# Antibody variants against a response regulatory domain-containing protein

Our target was a response regulatory domain-containing protein: MGQSKPIGSNTILIVEGEALVRFDMTAFFEERDWRVFEAEDADQAIEVLDQRTDIRVVLIDATVSGRMDGLKLAHYVRERFPPTLLFIVSGQAPVPQEALPQRATFLPKPFDLHRVMRQIEQSPVTP

Our starting antibody Fv, numbered sequentially along each chain, was: VH: QVQLQQSGPRLVRPSQTLSLTCAISGDSLLKIPSGLSWIRQSPSRGLEWLGRTFPPAPGINDYAVSVKSRITVNPDTSRNQFTLQLNSVTPEDTALYYCARSVNDSNAFAIWGQGTLVTVSS VL: QSALTQPASVSGSPGQSITISCTGTSSDVGYYNFVSWYQQHPDKAPKVLLYEVSKRPSGVSSRFSGSKSGNTASLTISGLQAEDQADYHCSSNASPKTIVFGGGTKLTVL

Predicted structure:
Amino acid sequence: MGQSKPIGSNTILIVEGEALVRFDMTAFFEERDWRVFEAEDADQAIEVLDQRTDIRVVLIDATVSGRMDGLKLAHYVRERFPPTLLFIVSGQAPVPQEALPQRATFLPKPFDLHRVMRQIEQSPVTP
Amino acid sequence: QVQLQQSGPRLVRPSQTLSLTCAISGDSLLKIPSGLSWIRQSPSRGLEWLGRTFPPAPGINDYAVSVKSRITVNPDTSRNQFTLQLNSVTPEDTALYYCARSVNDSNAFAIWGQGTLVTVSS
Amino acid sequence: QSALTQPASVSGSPGQSITISCTGTSSDVGYYNFVSWYQQHPDKAPKVLLYEVSKRPSGVSSRFSGSKSGNTASLTISGLQAEDQADYHCSSNASPKTIVFGGGTKLTVL
């Protein structure tokens, strides 16, 4: 086995309530040598985020629930982890621009994960 | 217009608990996604960030290493305020205490309370 | 000792430009682009001048500018005015979850 990639260089948290959708996204990133953490709701997402400092990308389905909804979770991530790349996805009505956290990308479902990856690659890694 | 108004005692004995309250007007605590912080200032240490709470996630708080064994910051959404509790105080905890709110989804403290000078002495 | 190092004092004459440094480490100032600067007049709460290194909130004069190189952030005040006489503080993330301040700089306008 060759040298493992450094922890935290390509690490994503996927917050998605639909198991098959979450599985497909996880497979996409793992095939590209990303470390993937999964959460099905905001509570699981917060637990992952509380225990780590190396998550580069967070992708949140706006419809997830828990102690906070997906949009509030996105604002929480933006405030607490300012360097992260933040994607908010939704299959429902568009989220108003003013309700989105700063420096976040909104993607209506269906979306192309290759577009997400290209946008990640265009954003330089800052720790 | 959002404002922060502080209250609490100005004199605390050593070994007791320092408790301060910060009331928020002009916005609802439940709708604030930003961190709500306590910051103190002394001549010897300057400004010192103590900790914060995130009202939508009240069980998730961040504390400075220097005080994390003694500090609790809690939101009180029913009264639209948040509190600082600092246990086992010593004269070294004498300082001007501020509450502050971050804005723009950042750690920029743009809204500050008026400050409360707390003296810890016998 | 503060986590971030600022000069204890700086001085300048009206109309000049001055720069105040804020030096941290590769784990804070050098790692994050989340440096803020605050102005504090006597007996008043700090007022944010800059955030995210160089961004100015609405209502802050364009005479205040910010930059960062390596582990050092800088606040520059151009066209110095008597009213700029105050204490200046920097802050940075020390981790995603924690924030630290510099020791403060007293600016005297001569």

Every structure and binding effect here was inferred by computation, and none was measured.

## 1. VH A57L and VH I60L

We began in CDR-H2, where VH Ala57 grazed target Ile46, Arg67, Met68 and Tyr76, and VH Ile60 rested on Ile46 and Tyr76. The double change to leucine was predicted to be a probable loss for binding, so the start remained the running best. The variant could not be placed reliably on the target, leaving the cause open.

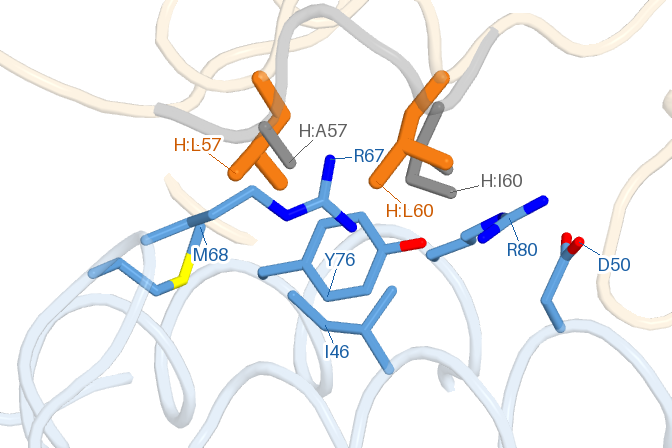
VH I60L and VH A57L with target Ile46, Asp50, Arg67, Met68, Tyr76 and Arg80, showing old side chains in gray, new ones in orange and the target's in blue. Dashes in these pictures mark polar contacts in a single prediction; the description keeps to bonds found in a majority of the models.

## 2. VH N104S and VL P96D

VH Asn104 brushed target Gln102 and Arg103, while VL Pro96 lay against target Thr53 and Phe81. Following these changes, the modelled complex showed essentially unchanged binding, and neither was kept. VH Ser104 still brushed Gln102, and VL Asp96 had no stable partner. A new hydrogen bond from VH Asn107 to the backbone of target Glu79 may have offset the lost packing.

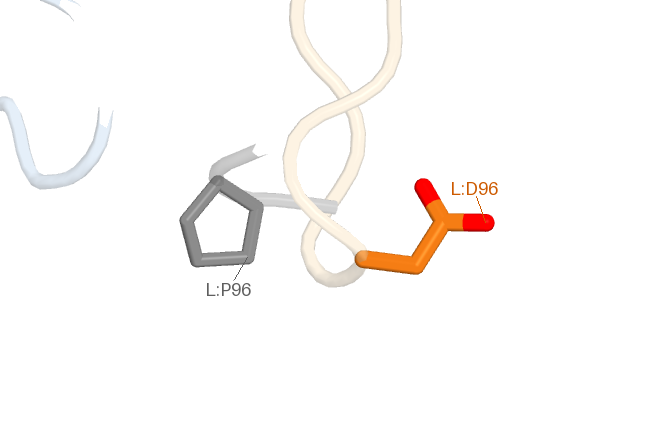
VL P96D, with the old binder laid onto the new pose and no target residue near enough to draw.

## 3. VH S106A and VL K97R

VH Ser106 lightly touched target Glu79. VL Lys97 formed a salt bridge with target Asp50, bonded to its backbone, and leaned on Phe81 and the like-charged Arg80. This variant roughly kept its predicted affinity and was set aside. Arginine preserved both the salt bridge and the possible repulsion, which may explain the tie, although neighbouring VL Pro96 lost its packing.

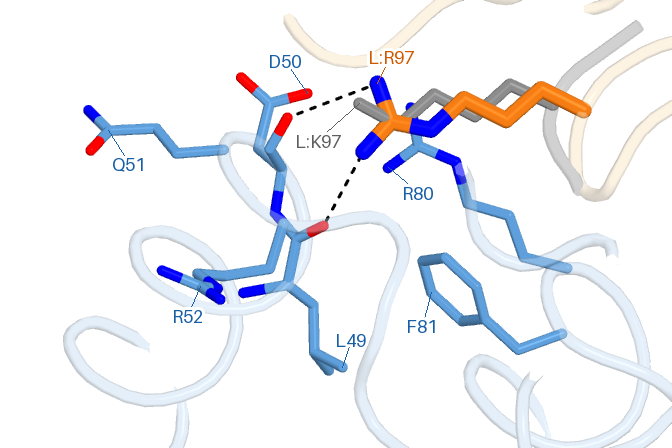
VL K97R with target Leu49, Asp50, Gln51, Arg52, Arg80 and Phe81.

## 4. VH L30S and VL F34S

In CDR-H1, VH Leu30 skimmed target Lys72, and in CDR-L1, VL Phe34 packed against target Pro82 and Pro83. The change to two serines was a computed gain for binding and gave us a new running best. VH Ser30 still skimmed Lys72, while VL Ser34 made no lasting contact. The contacts did not explain the gain, and we could not credit either change alone.

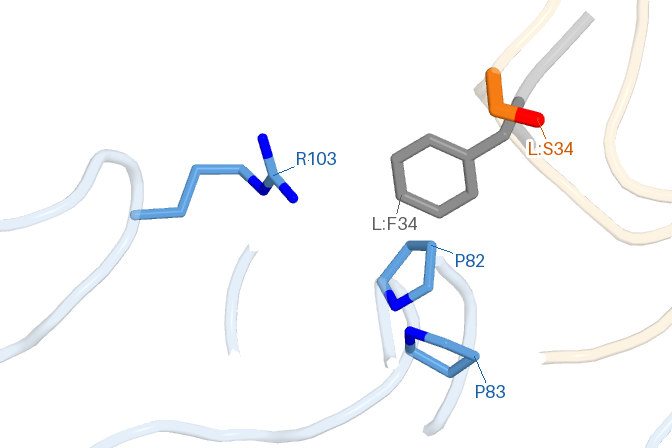
VL F34S with target Pro82, Pro83 and Arg103.

## 5. VL Y32L

Also in CDR-L1, VL Tyr32 sat against target Pro83. Following Y32L, predicted binding was about the same, and tyrosine stayed. The leucine reached both Pro82 and Pro83, while VL Pro96 lost touch with target Thr53. This proline patch apparently accepted an aliphatic partner as readily as an aromatic one.

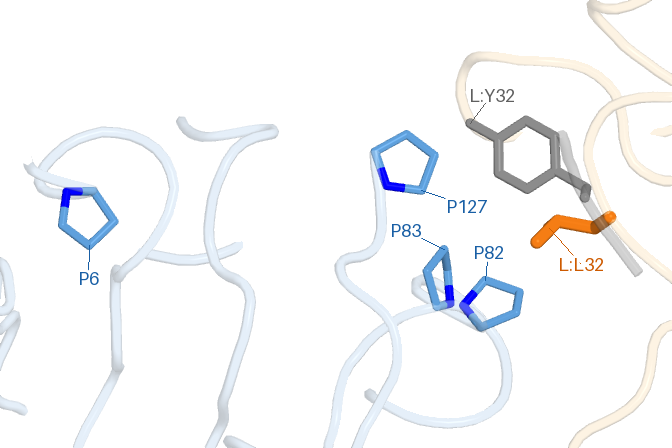
VL Y32L with target Pro6, Pro82, Pro83 and Pro127.

## 6. VH G35R

VH Gly35, in CDR-H1, hydrogen-bonded through its backbone to target Glu79. The G35R variant lost a great deal of predicted affinity and was dropped. No dependable arrangement of the complex emerged. An arginine near a glutamate might sound attractive, but with the backbone so close to the target, there was probably no room for it.

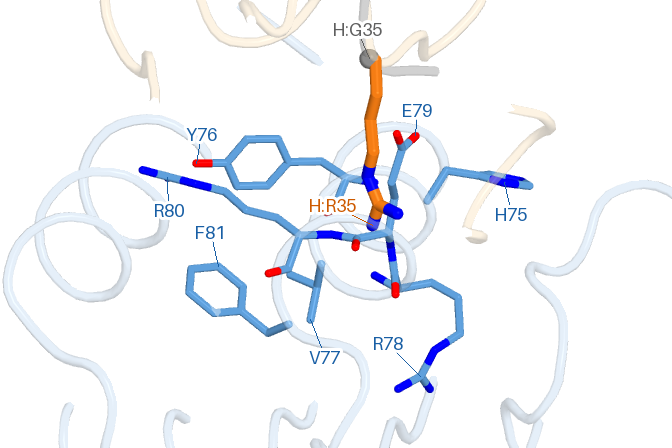
VH G35R laid onto the earlier design's pose, with target His75 through Phe81.

## 7. VH P33Q and VH P56Q

VH Pro33 in CDR-H1 rested on target His75, and VH Pro56 in CDR-H2 just reached target Arg67 and Met68. Changing both to glutamine was a large predicted loss for binding, and the running best stood. We had no trustworthy pose to inspect. Proline restricts the backbone, so the loops may have lost their shape, though either change could have been responsible.

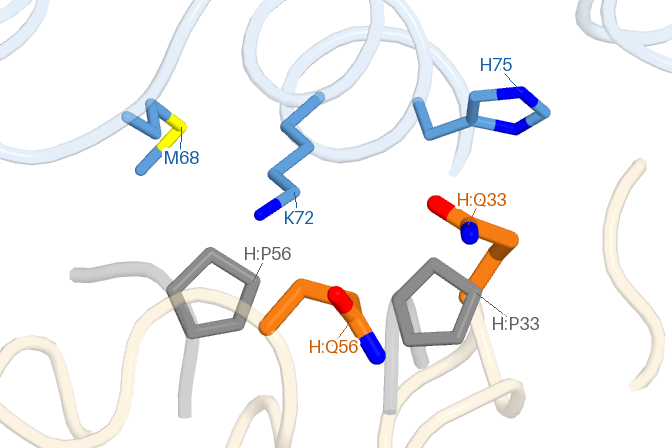
VH P33Q and VH P56Q with target Met68, Lys72 and His75.

## 8. VL N93L

In CDR-L3, VL Asn93 made only glancing contact with target Pro82. Following N93L, the modelled complex showed improved binding and became the running best. Leucine packed against Pro82, and VH Asn107 gained a hydrogen bond to the backbone of target Glu79. Here we could credit a single change, and the likely reason was that a nonpolar side chain suited the proline ring better than an amide did.

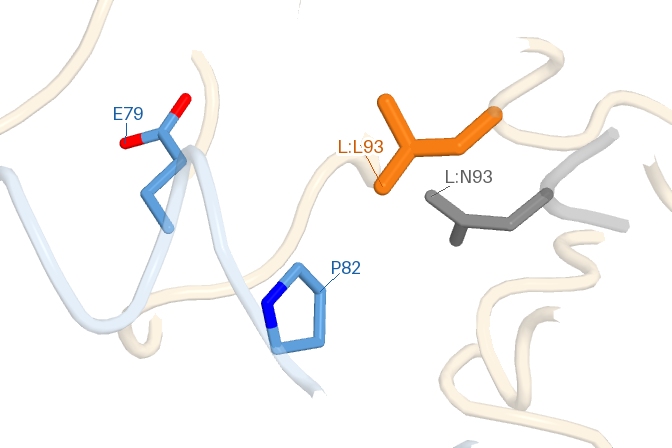
VL N93L with target Glu79 and Pro82.

## 9. VH P55A and VL S34V

VH Pro55 grazed target Met68, and VL Ser34 had no consistent partner. The variant held about the same computed affinity and was not carried forward. The backbone of VH Ala55 bonded to target Lys72, and VL Val34 met target Pro82. However, VH Asp105 gave up contacts with target Pro101 and Gln102 and approached the like-charged Glu79, so gains and losses may have cancelled.

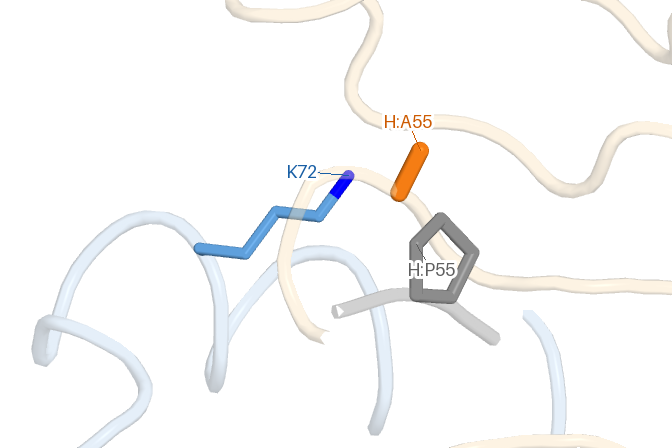
VH P55A with target Lys72.

## 10. VH P56F and VL K97Q

VH Pro56 scarcely reached target Arg67 and Met68, while VL Lys97 held its salt bridge to target Asp50, close to the positive Arg80. Together, these changes were a predicted gain for binding, and both entered the running best.

VH Phe56 settled against target Ile46, Lys72 and Leu73, and VH Ala57 now packed against Ile46 and Tyr76. VL Gln97 lost the salt bridge and only brushed target Arg80 and Phe81. Covering a hydrophobic patch with the ring plausibly helped, as might removing a positive charge near Arg80, but no variant separated the two.

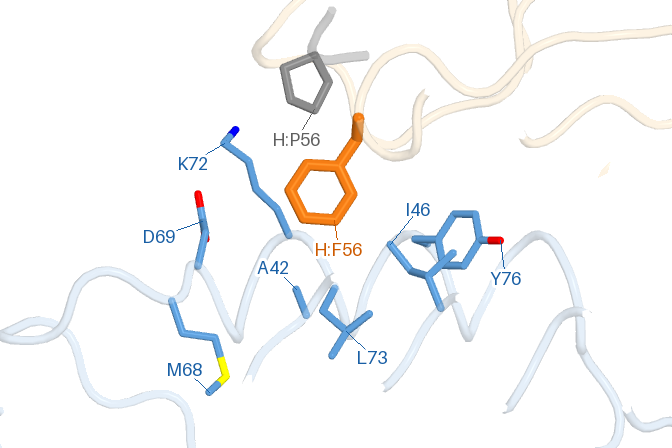
VH P56F with target Ala42, Ile46, Met68, Asp69, Lys72, Leu73 and Tyr76.

## 11. VH D105S and VH N107L

In CDR-H3, VH Asp105 hydrogen-bonded to target His75 and the Gln102 backbone, and lay against Arg78 and Pro101. VH Asn107 bonded to the backbone of target Glu79. Following these changes, the complex showed impaired binding in the prediction, so neither was kept.

VH Ser105 held on to His75 but lost Gln102, and the VH Leu107 side chain could not hydrogen-bond to Glu79. VH Phe56 also slipped from target Ile46 and Leu73. The original polar contacts may have helped seat the whole binder.

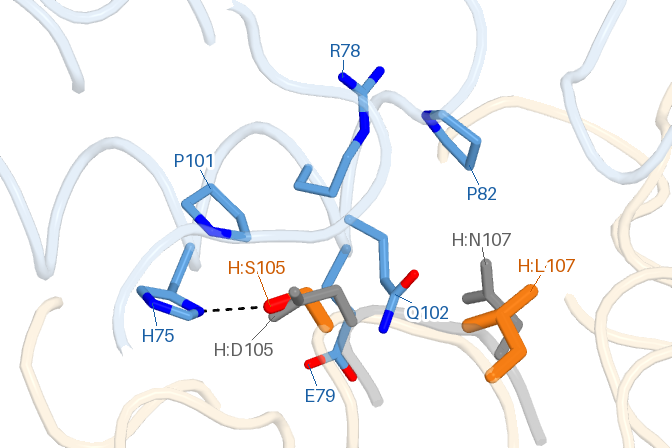
VH D105S and VH N107L with target His75, Arg78, Glu79, Pro82, Pro101 and Gln102.

## 12. VH P33N and VH N107K

By now VH Pro33 lay against target Lys72 as well as His75, and VH Asn107 still bonded to the backbone of target Glu79. This variant lost much of its predicted affinity and was discarded. Its placement was too uncertain to read contacts from. Both positions had figured in earlier losses, suggesting that proline and asparagine suited them, although neither was changed alone.

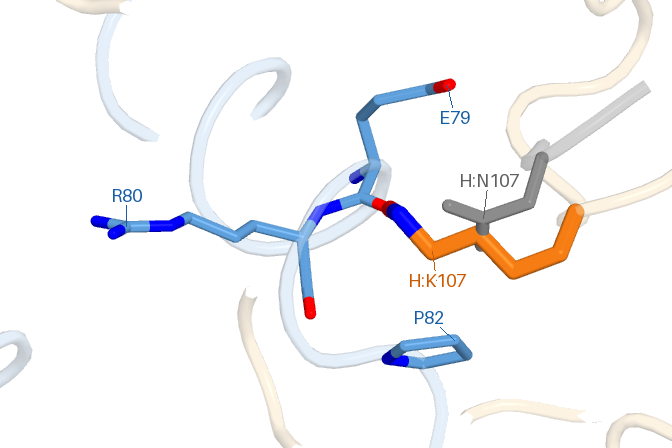
VH N107K with target Glu79, Arg80 and Pro82.

## 13. VL E52D

In CDR-L2, VL Glu52 formed a salt bridge with target Arg103. E52D was computed to be about neutral for binding, and glutamate stayed. The shorter aspartate kept the bridge, though VH Asp105 lost its packing against target Gln102. Charge seemed to matter more here than reach.

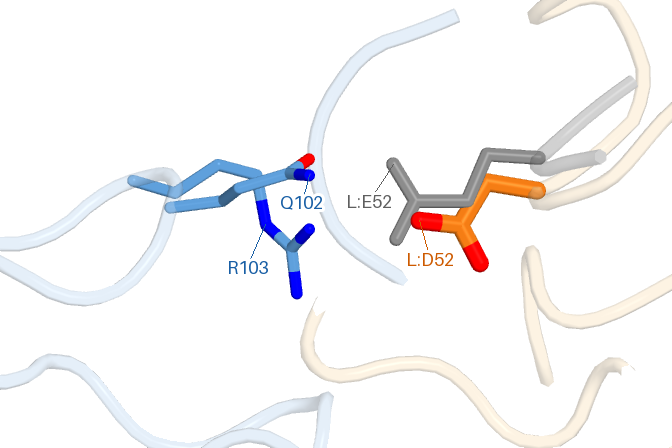
VL E52D with target Gln102 and Arg103.

## 14. VH K31D and VH F56K

VH Lys31 skimmed target Lys72, while VH Phe56 covered target Ile46, Lys72 and Leu73. Following these changes, modelled binding was severely impaired, and the running best stood.

The binder shifted on the target. VH Asp31 gained a salt bridge to Lys72, and VH Lys56 turned to target Met68 and the Arg67 backbone. The likeliest reading was that new polar contacts could not make up for taking the ring off its hydrophobic patch.

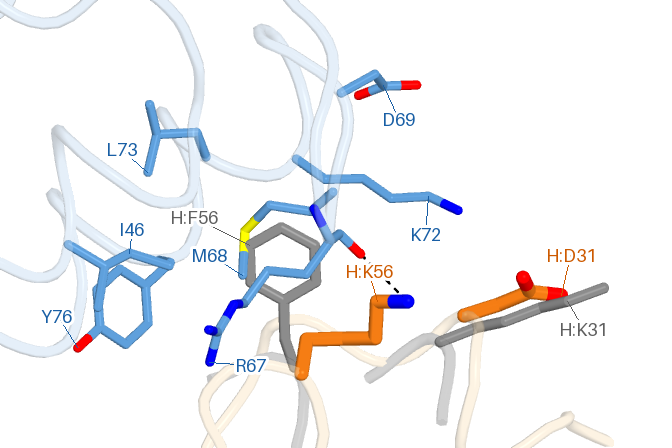
VH F56K and VH K31D with target Ile46, Arg67, Met68, Asp69, Lys72, Leu73 and Tyr76.

## 15. VH A57V and VH D105H

VH Ala57 nestled against target Ile46 and Tyr76, and VH Asp105 engaged target His75, Arg78, Pro101 and Gln102. The variant's predicted affinity fell sharply, and neither change was kept.

VH Val57 retained the same partners, but neighbouring VH Phe56 left target Ile46 and Leu73. VH His105 still bonded to His75 but lost Arg78 and Gln102. Extra bulk at VH position 57, loss of the acid near Arg78, or both could have been the cause.

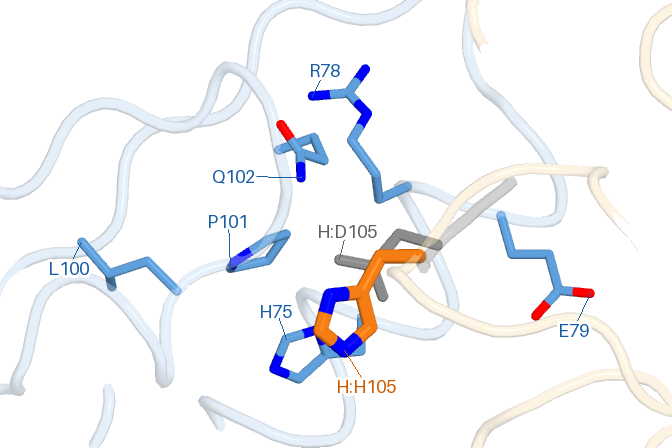
VH D105H with target His75, Arg78, Glu79, Leu100, Pro101 and Gln102.

## What this target wanted from a binder

The best design overall was variant 10: VH: QVQLQQSGPRLVRPSQTLSLTCAISGDSLSKIPSGLSWIRQSPSRGLEWLGRTFPFAPGINDYAVSVKSRITVNPDTSRNQFTLQLNSVTPEDTALYYCARSVNDSNAFAIWGQGTLVTVSS VL: QSALTQPASVSGSPGQSITISCTGTSSDVGYYNSVSWYQQHPDKAPKVLLYEVSKRPSGVSSRFSGSKSGNTASLTISGLQAEDQADYHCSSLASPQTIVFGGGTKLTVL

It carried VH L30S and P56F together with VL F34S, N93L and K97Q. It was predicted to bind far better than the start, with a confidently modelled interface.

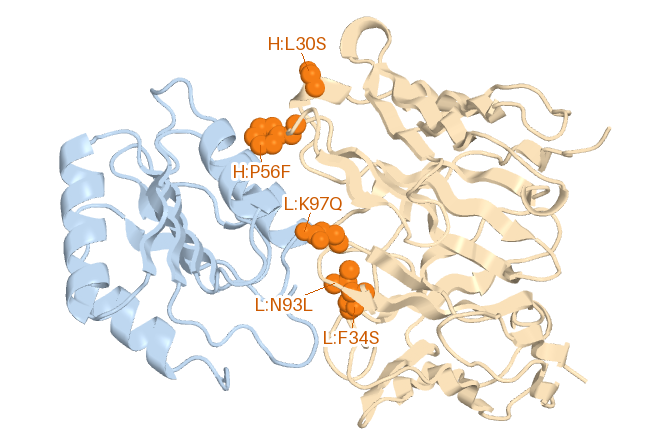
The whole final complex, with the target in pale blue, the binder in pale orange and side chains that differ from the start as orange spheres.

So what did the predictions favor? First, they favored nonpolar side chains on nonpolar surfaces. VH Phe56 covered target Ile46 and Leu73, supported by a small VH Ala57 and by VH Phe54 and Ile60. VL Leu93 on target Pro82 was the one gain traced to a single change.

Second, they favored keeping the polar network: VH Gly35, Ser102 and Asn107 bonding to target Glu79, and VH Asp105 bonding to target His75 and Gln102. Acids also faced the target's arginines, with VH Asp62 at Arg80 and either glutamate or aspartate at VL position 52 facing Arg103.

Finally, they argued against a bulky replacement for VH Gly35. Less directly, because these changes came in pairs, they disfavored replacing VH Pro33, Asp105 or Asn107, enlarging VH Ala57, or putting a polar or charged side chain at VH position 56. The predictions favored preserving that hydrophobic fit and those hydrogen bonds over adding a salt bridge at their expense.